Interviewer: The target is a PqqD family peptide modification chaperone from Bacillales, possibly just one domain of it.

Its sequence: MMPQYIQKNNCEAVELDGEWIILNTEDFTVTKLNEMGGFCWLLLSQGQSICSMMEAIHDKYELDGDNAEQEMEDFMADMMKYGLIQDAV

The starting antibody Fv: VH: EVQLVESGGGLVKPGGSLRLSCAASGFTLRYYDMSWVRQTPEKRLEWVATIFAETGSTYFPDSVQGRFTISRDNAKNSLYLQMNSLRAEDTAVYYCARDRLFFNYIPFASWGQGTTVTVSS VL: DIVMTQTPLSLSVTPGQPASISCKSSQSLLDSDGNNYLNWYLQKPGQSPQLLIYLASDRFSGVPDRFSGSGSGTDFTLKISRVEAEDVGVYYCLQVAQFPLTFGGGTKVEIK

How does this design sit?

Designer: Every structure and binding outcome here is computed rather than measured, and numbering runs sequentially along each chain. VH CDR-H3 lies against the target's helices and a neighboring strand, with L101, F102 and F103 making hydrophobic contacts. VH R98 and R100 pair with target E71 and D78, while VH Y31 rests against target M36, Y61 and L63. VL reaches target V30 and K32 on the strand and D74, D78 and Y82 on a helix.

Interviewer: What's the likely effect of E to D at position 54 in VH?

Designer: Likely no real change in binding. This CDR-H2 residue rests against target E35, a like charge. The shorter aspartate gives up the packing but leaves a negative charge nearby, so any repulsion presumably remains. E54 stays.

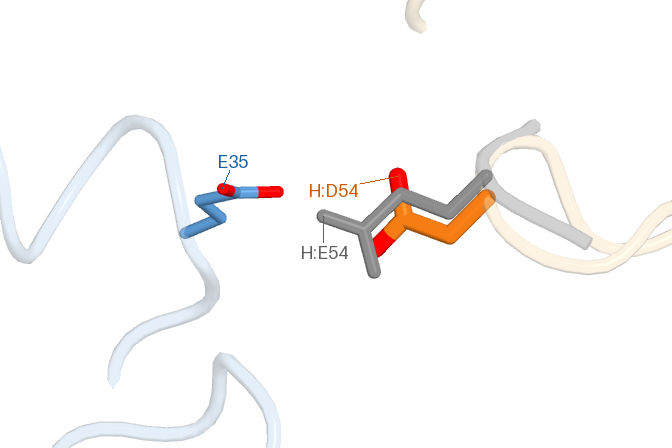
VH E to D at position 54 beside target E35, with the old side chain gray, the new one orange and target residues blue. Throughout, dashed lines are the polar contacts of just the one model drawn; some don't hold up in repeat predictions, and the text doesn't count them.

Interviewer: Would Y to F at position 105 in VH be worth keeping?

Designer: Yes, predicted binding improves, and this becomes the best design so far. In CDR-H3, Y105 leans on target K32, whereas phenylalanine makes no lasting contact. VH R100 also loses its hydrogen bond to the backbone of target D74. Those losses don't explain a gain; removing the hydroxyl may help the loop settle.

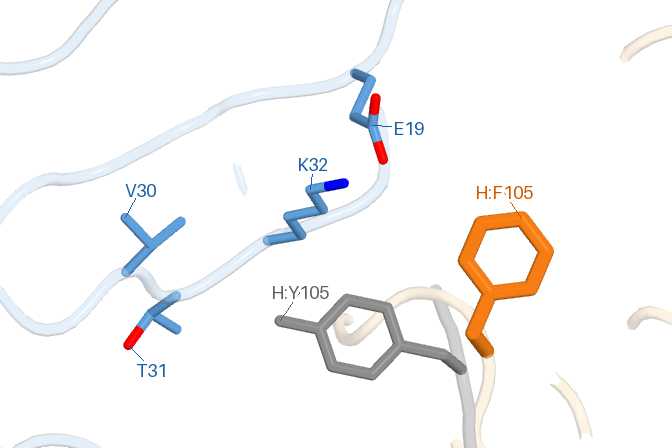
VH Y to F at position 105, with target E19, V30, T31 and K32.

Interviewer: Does D to S at position 99 in VH gain or lose affinity against that design?

Designer: It gains predicted affinity, so S99 joins F105 in the best design so far. Neither residue at this CDR-H3 position holds contact with the target. VL D58 gains packing against target Y82, while VH Y32, F103 and N104 lose contacts with target E71, M79 and N34, respectively. The benefit looks indirect, perhaps from loop shape or less negative charge near an acidic surface.

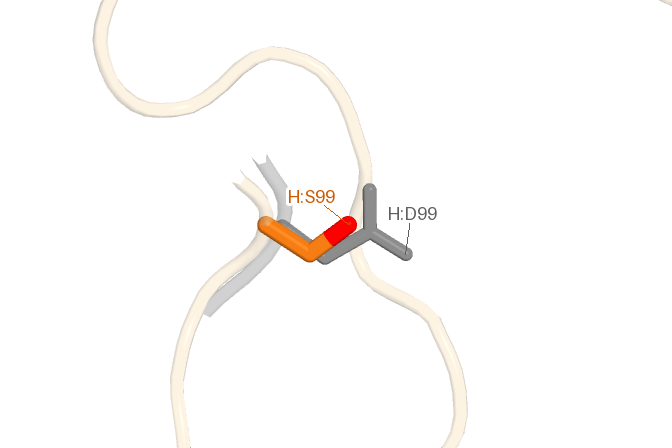
VH D to S at position 99, with no target residue close enough to show.

Interviewer: What about going back, F to Y at position 105 in VH?

Designer: Likely a large loss in binding. Tyrosine only grazes target K32 and Y82. VH L101 and N104 gain some packing, but VH F103 loses target T31 and VL D58 stops resting on target Y82. With either residue at VH 99, the predictions prefer F105, suggesting that the hydroxyl disturbs its surroundings.

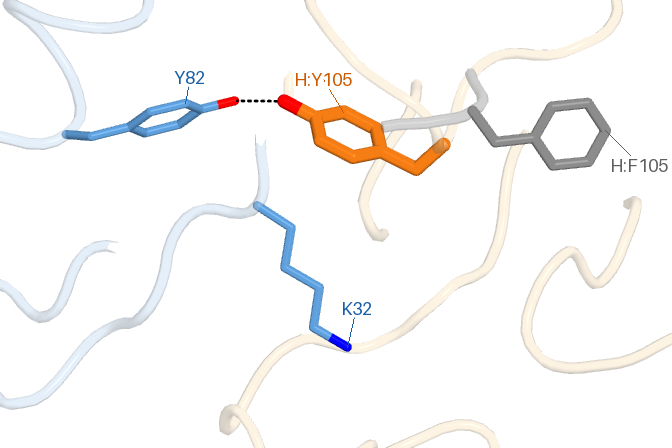
VH F to Y at position 105, with target K32 and Y82.

Interviewer: Is D to H at position 31 in VL worth adopting?

Designer: Not especially; predicted binding barely changes. In the best design so far, this CDR-L1 aspartate forms a salt bridge with target K32, which histidine merely brushes. The bridge seems dispensable, perhaps because VL D33 pairs with the same lysine. D31 stays.

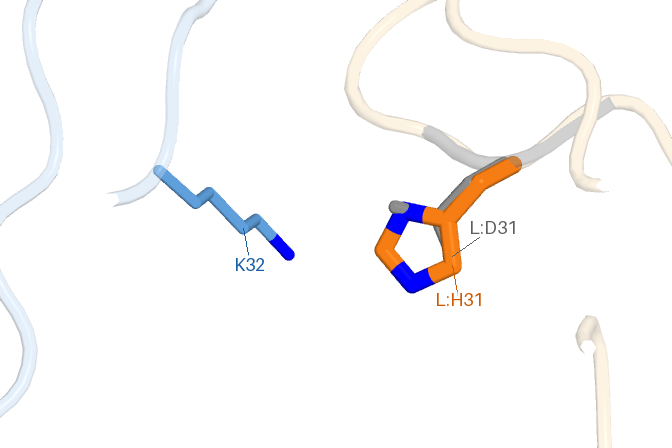
VL D to H at position 31, with target K32.

Interviewer: Does D to N at position 33 in VL gain or lose affinity?

Designer: It loses a great deal of predicted affinity. Asparagine keeps the packing against target V30, but both the packing and the salt bridge with target K32 disappear. A new hydrogen bond from VL Y37 to that lysine doesn't compensate. The side chains are similar in size, so the charge is probably what matters.

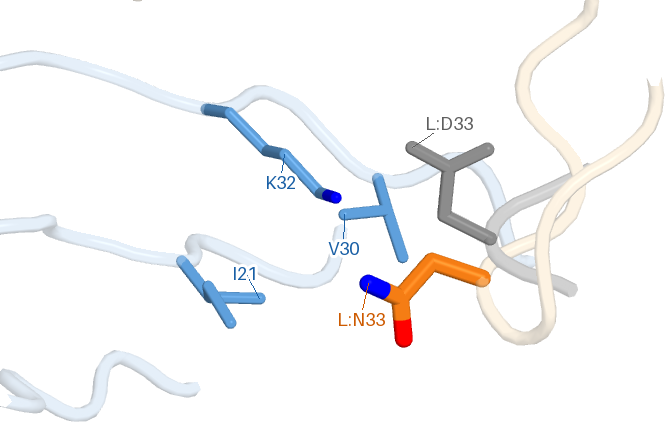
VL D to N at position 33, with target I21, V30 and K32.

Interviewer: What's the likely effect of R to S at position 100 in VH?

Designer: Likely a steep drop in binding. The salt bridge to target D78 goes, and serine only skims target N34 and E71. VH L101 picks up contacts, but VH F103 loses target T31 and Y82, and VH N104 loses its backbone hydrogen bond with target K32. The arginine appears to hold CDR-H3 in position as well as supplying charge.

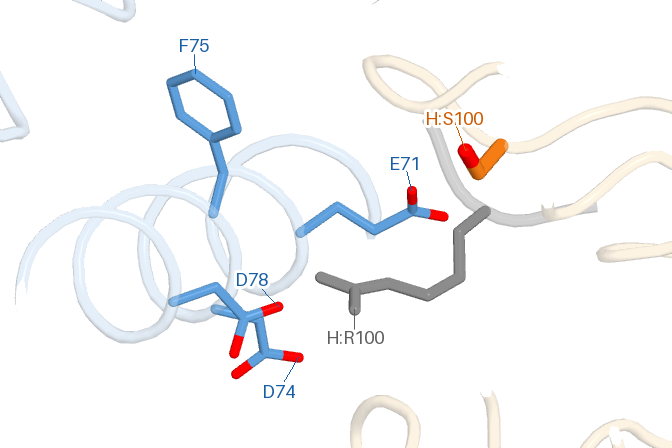
VH R to S at position 100, with target E71, D74, F75 and D78.

Interviewer: Would T to S at position 28 in VH be worth keeping?

Designer: Not really; modelled binding is about the same. This CDR-H1 threonine lightly touches the target loop at E62, L63 and D64. Serine loses that touch, and VH Y32 regains a hydrogen bond to target E71, with no net benefit.

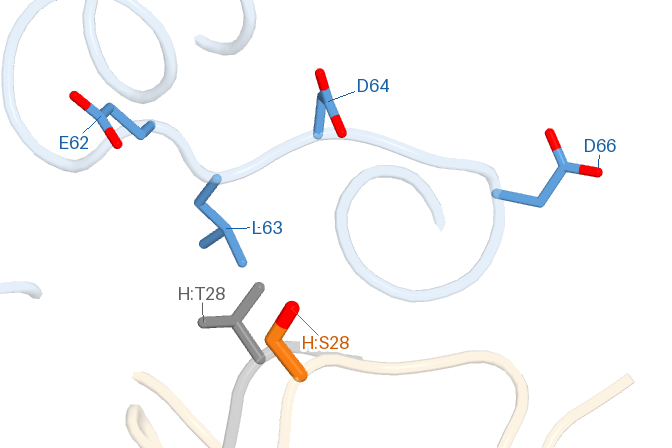
VH T to S at position 28, with target E62, L63, D64 and D66.

Interviewer: Does L to F at position 55 in VL move affinity either way?

Designer: No, predicted affinity is conserved. Leucine in CDR-L2 has no persistent target contact, and the larger ring only just reaches target Y82, apparently too lightly to matter.

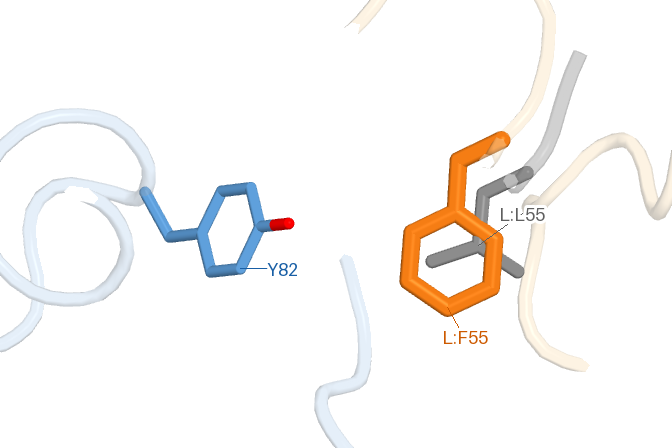
VL L to F at position 55, with target Y82.

Interviewer: What should we expect from T to Y at position 28 in VH?

Designer: Likely no real change in binding. Tyrosine skims target E62, L63 and D64 much as threonine does, and VH E54 adds packing against target N34. Smaller and larger residues fare alike here, as suits a position on the rim.

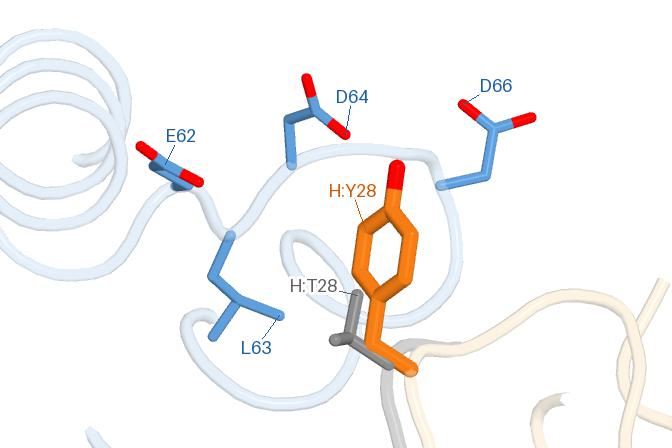
VH T to Y at position 28, with target E62, L63, D64 and D66.

Interviewer: Is F to V at position 27 in VH worth taking?

Designer: Not especially; predicted binding hardly moves. By now this CDR-H1 residue only brushes target N67, and valine does the same, so the ring seems to add little at the interface.

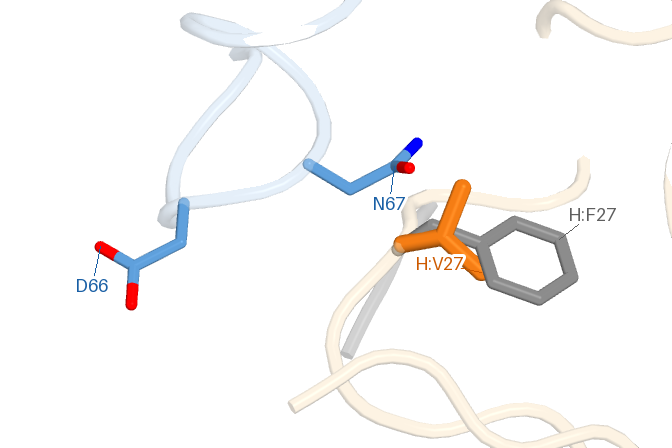
VH F to V at position 27, with target D66 and N67.

Interviewer: Does the variant with D to E at position 58 in VL gain or lose affinity?

Designer: Neither, by prediction. The longer CDR-L2 side chain still rests on target Y82 but trades the hydrogen bond to it for a salt bridge with target K81. It looks like an even exchange, and D58 stays.

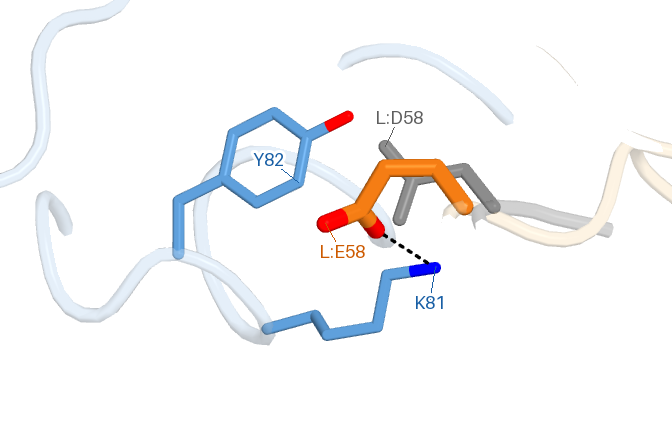
VL D to E at position 58, with target K81 and Y82.

Interviewer: What's the likely effect of L to D at position 101 in VH?

Designer: Likely a large loss in binding. Leucine lies against target M36 and E71, and its backbone hydrogen-bonds to E71. Aspartate loses all that, making a backbone hydrogen bond to target N34 instead. VH Y31 and R98 also lose hydrogen bonds, and VH R100 its salt bridge. A carboxylate probably suits neither the oily methionine nor the acidic glutamate.

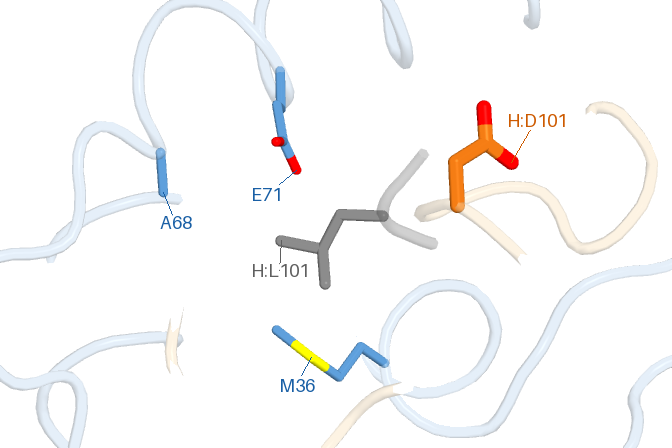
VH L to D at position 101, with target M36, A68 and E71.

Interviewer: Would F to N at position 102 in VH be worth keeping?

Designer: No, predicted binding declines sharply. The ring nestles among target M36, G37, C40, E71, M72 and F75. Asparagine keeps the backbone hydrogen bond with target N34 and adds one to the backbone of G37, but packs against only G37 and F75. The new polar contact seems a poor substitute for filling a largely hydrophobic pocket.

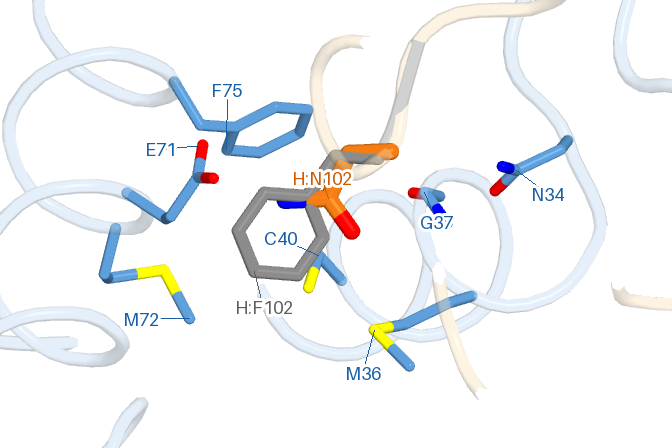
VH F to N at position 102, with target N34, M36, G37, C40, E71, M72 and F75.

Interviewer: Does S to T at position 61 in VL gain or lose affinity?

Designer: Neither; computed affinity holds steady. Both CDR-L2 hydroxyls hydrogen-bond to target D74. Threonine adds packing against it without a clear benefit, so S61 stays.

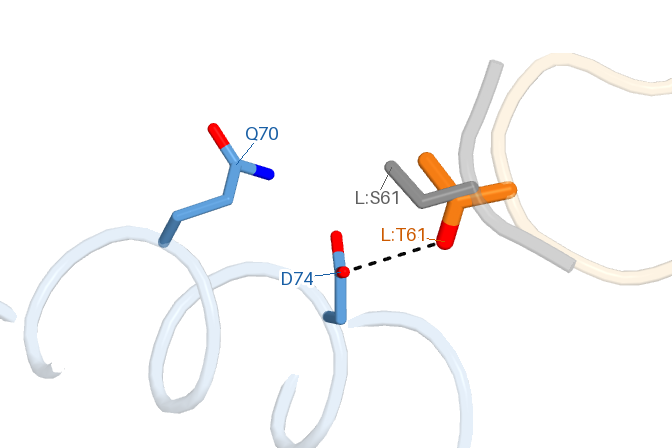
VL S to T at position 61, with target Q70 and D74.

Interviewer: What's the likely effect of R to V at position 98 in VH?

Designer: Likely a loss in binding, though milder than at VH 100. From the base of CDR-H3, arginine hydrogen-bonds to target N67 and forms a salt bridge with target E71. Short, uncharged valine does neither. The other contacts survive, which may limit the damage.

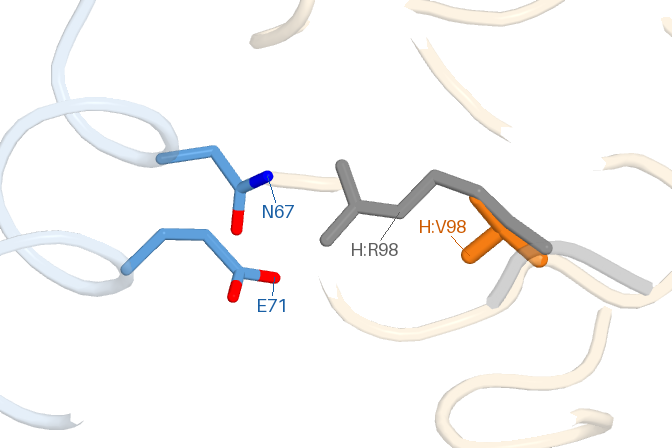
VH R to V at position 98, with target N67 and E71.

Interviewer: Is L to Q at position 55 in VL worth adopting?

Designer: Not especially; predicted binding is essentially unchanged. Like leucine, glutamine forms no lasting target contact. Aliphatic, aromatic and polar side chains all fare similarly here.

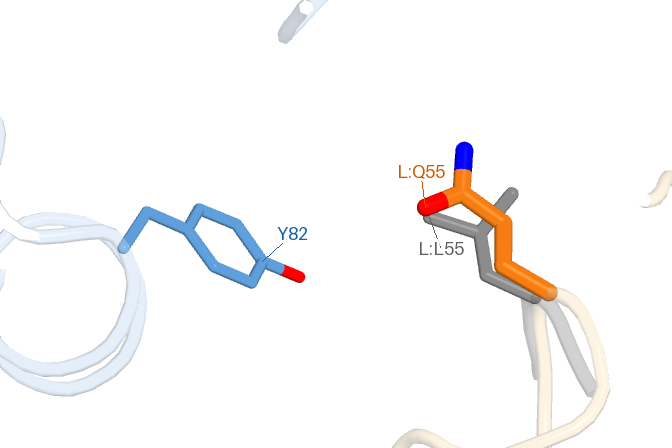
VL L to Q at position 55, with target Y82.

Interviewer: Which design comes out best overall?

Designer: The one with two VH mutations, Y to F at position 105 and D to S at position 99. Its predicted binding is far better than the starting design's, and its interface is modelled with confidence.

Its sequence: VH: EVQLVESGGGLVKPGGSLRLSCAASGFTLRYYDMSWVRQTPEKRLEWVATIFAETGSTYFPDSVQGRFTISRDNAKNSLYLQMNSLRAEDTAVYYCARSRLFFNFIPFASWGQGTTVTVSS VL: DIVMTQTPLSLSVTPGQPASISCKSSQSLLDSDGNNYLNWYLQKPGQSPQLLIYLASDRFSGVPDRFSGSGSGTDFTLKISRVEAEDVGVYYCLQVAQFPLTFGGGTKVEIK

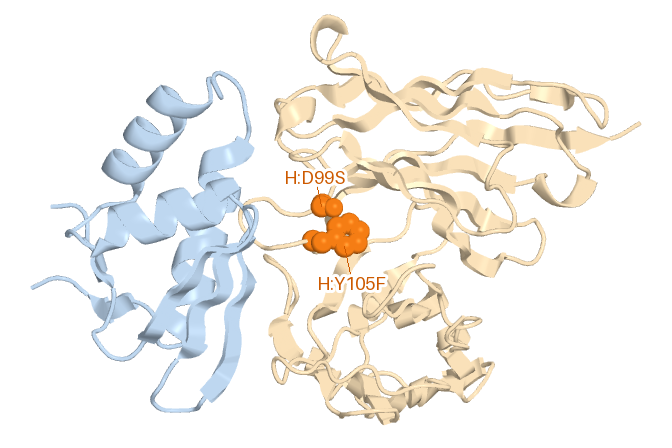
The whole final complex, with the target pale blue, the binder pale orange and the side chains that differ from the start as orange spheres.

Interviewer: So what does this target want from a binder?

Designer: The predictions favor a hydrophobic CDR-H3 core with matched charges around it. They want an aromatic ring at VH 102 for the pocket by target M36, C40, M72 and F75, and a nonpolar side chain at VH 101. VH F103 extends that core, though no variant changes it. Arginines at VH 98 and 100 answer target E71 and D78, and aspartate at VL 33 answers target K32. VH S99 and F105 are preferred, apparently for indirect reasons.

The mutations at VH 27, 28 and 54 and VL 31, 55, 58 and 61 make little predicted difference. What the models disfavor is putting polar or acidic side chains at VH 101 or 102, removing the charge at VH 98, VH 100 or VL 33, and restoring the hydroxyl at VH 105.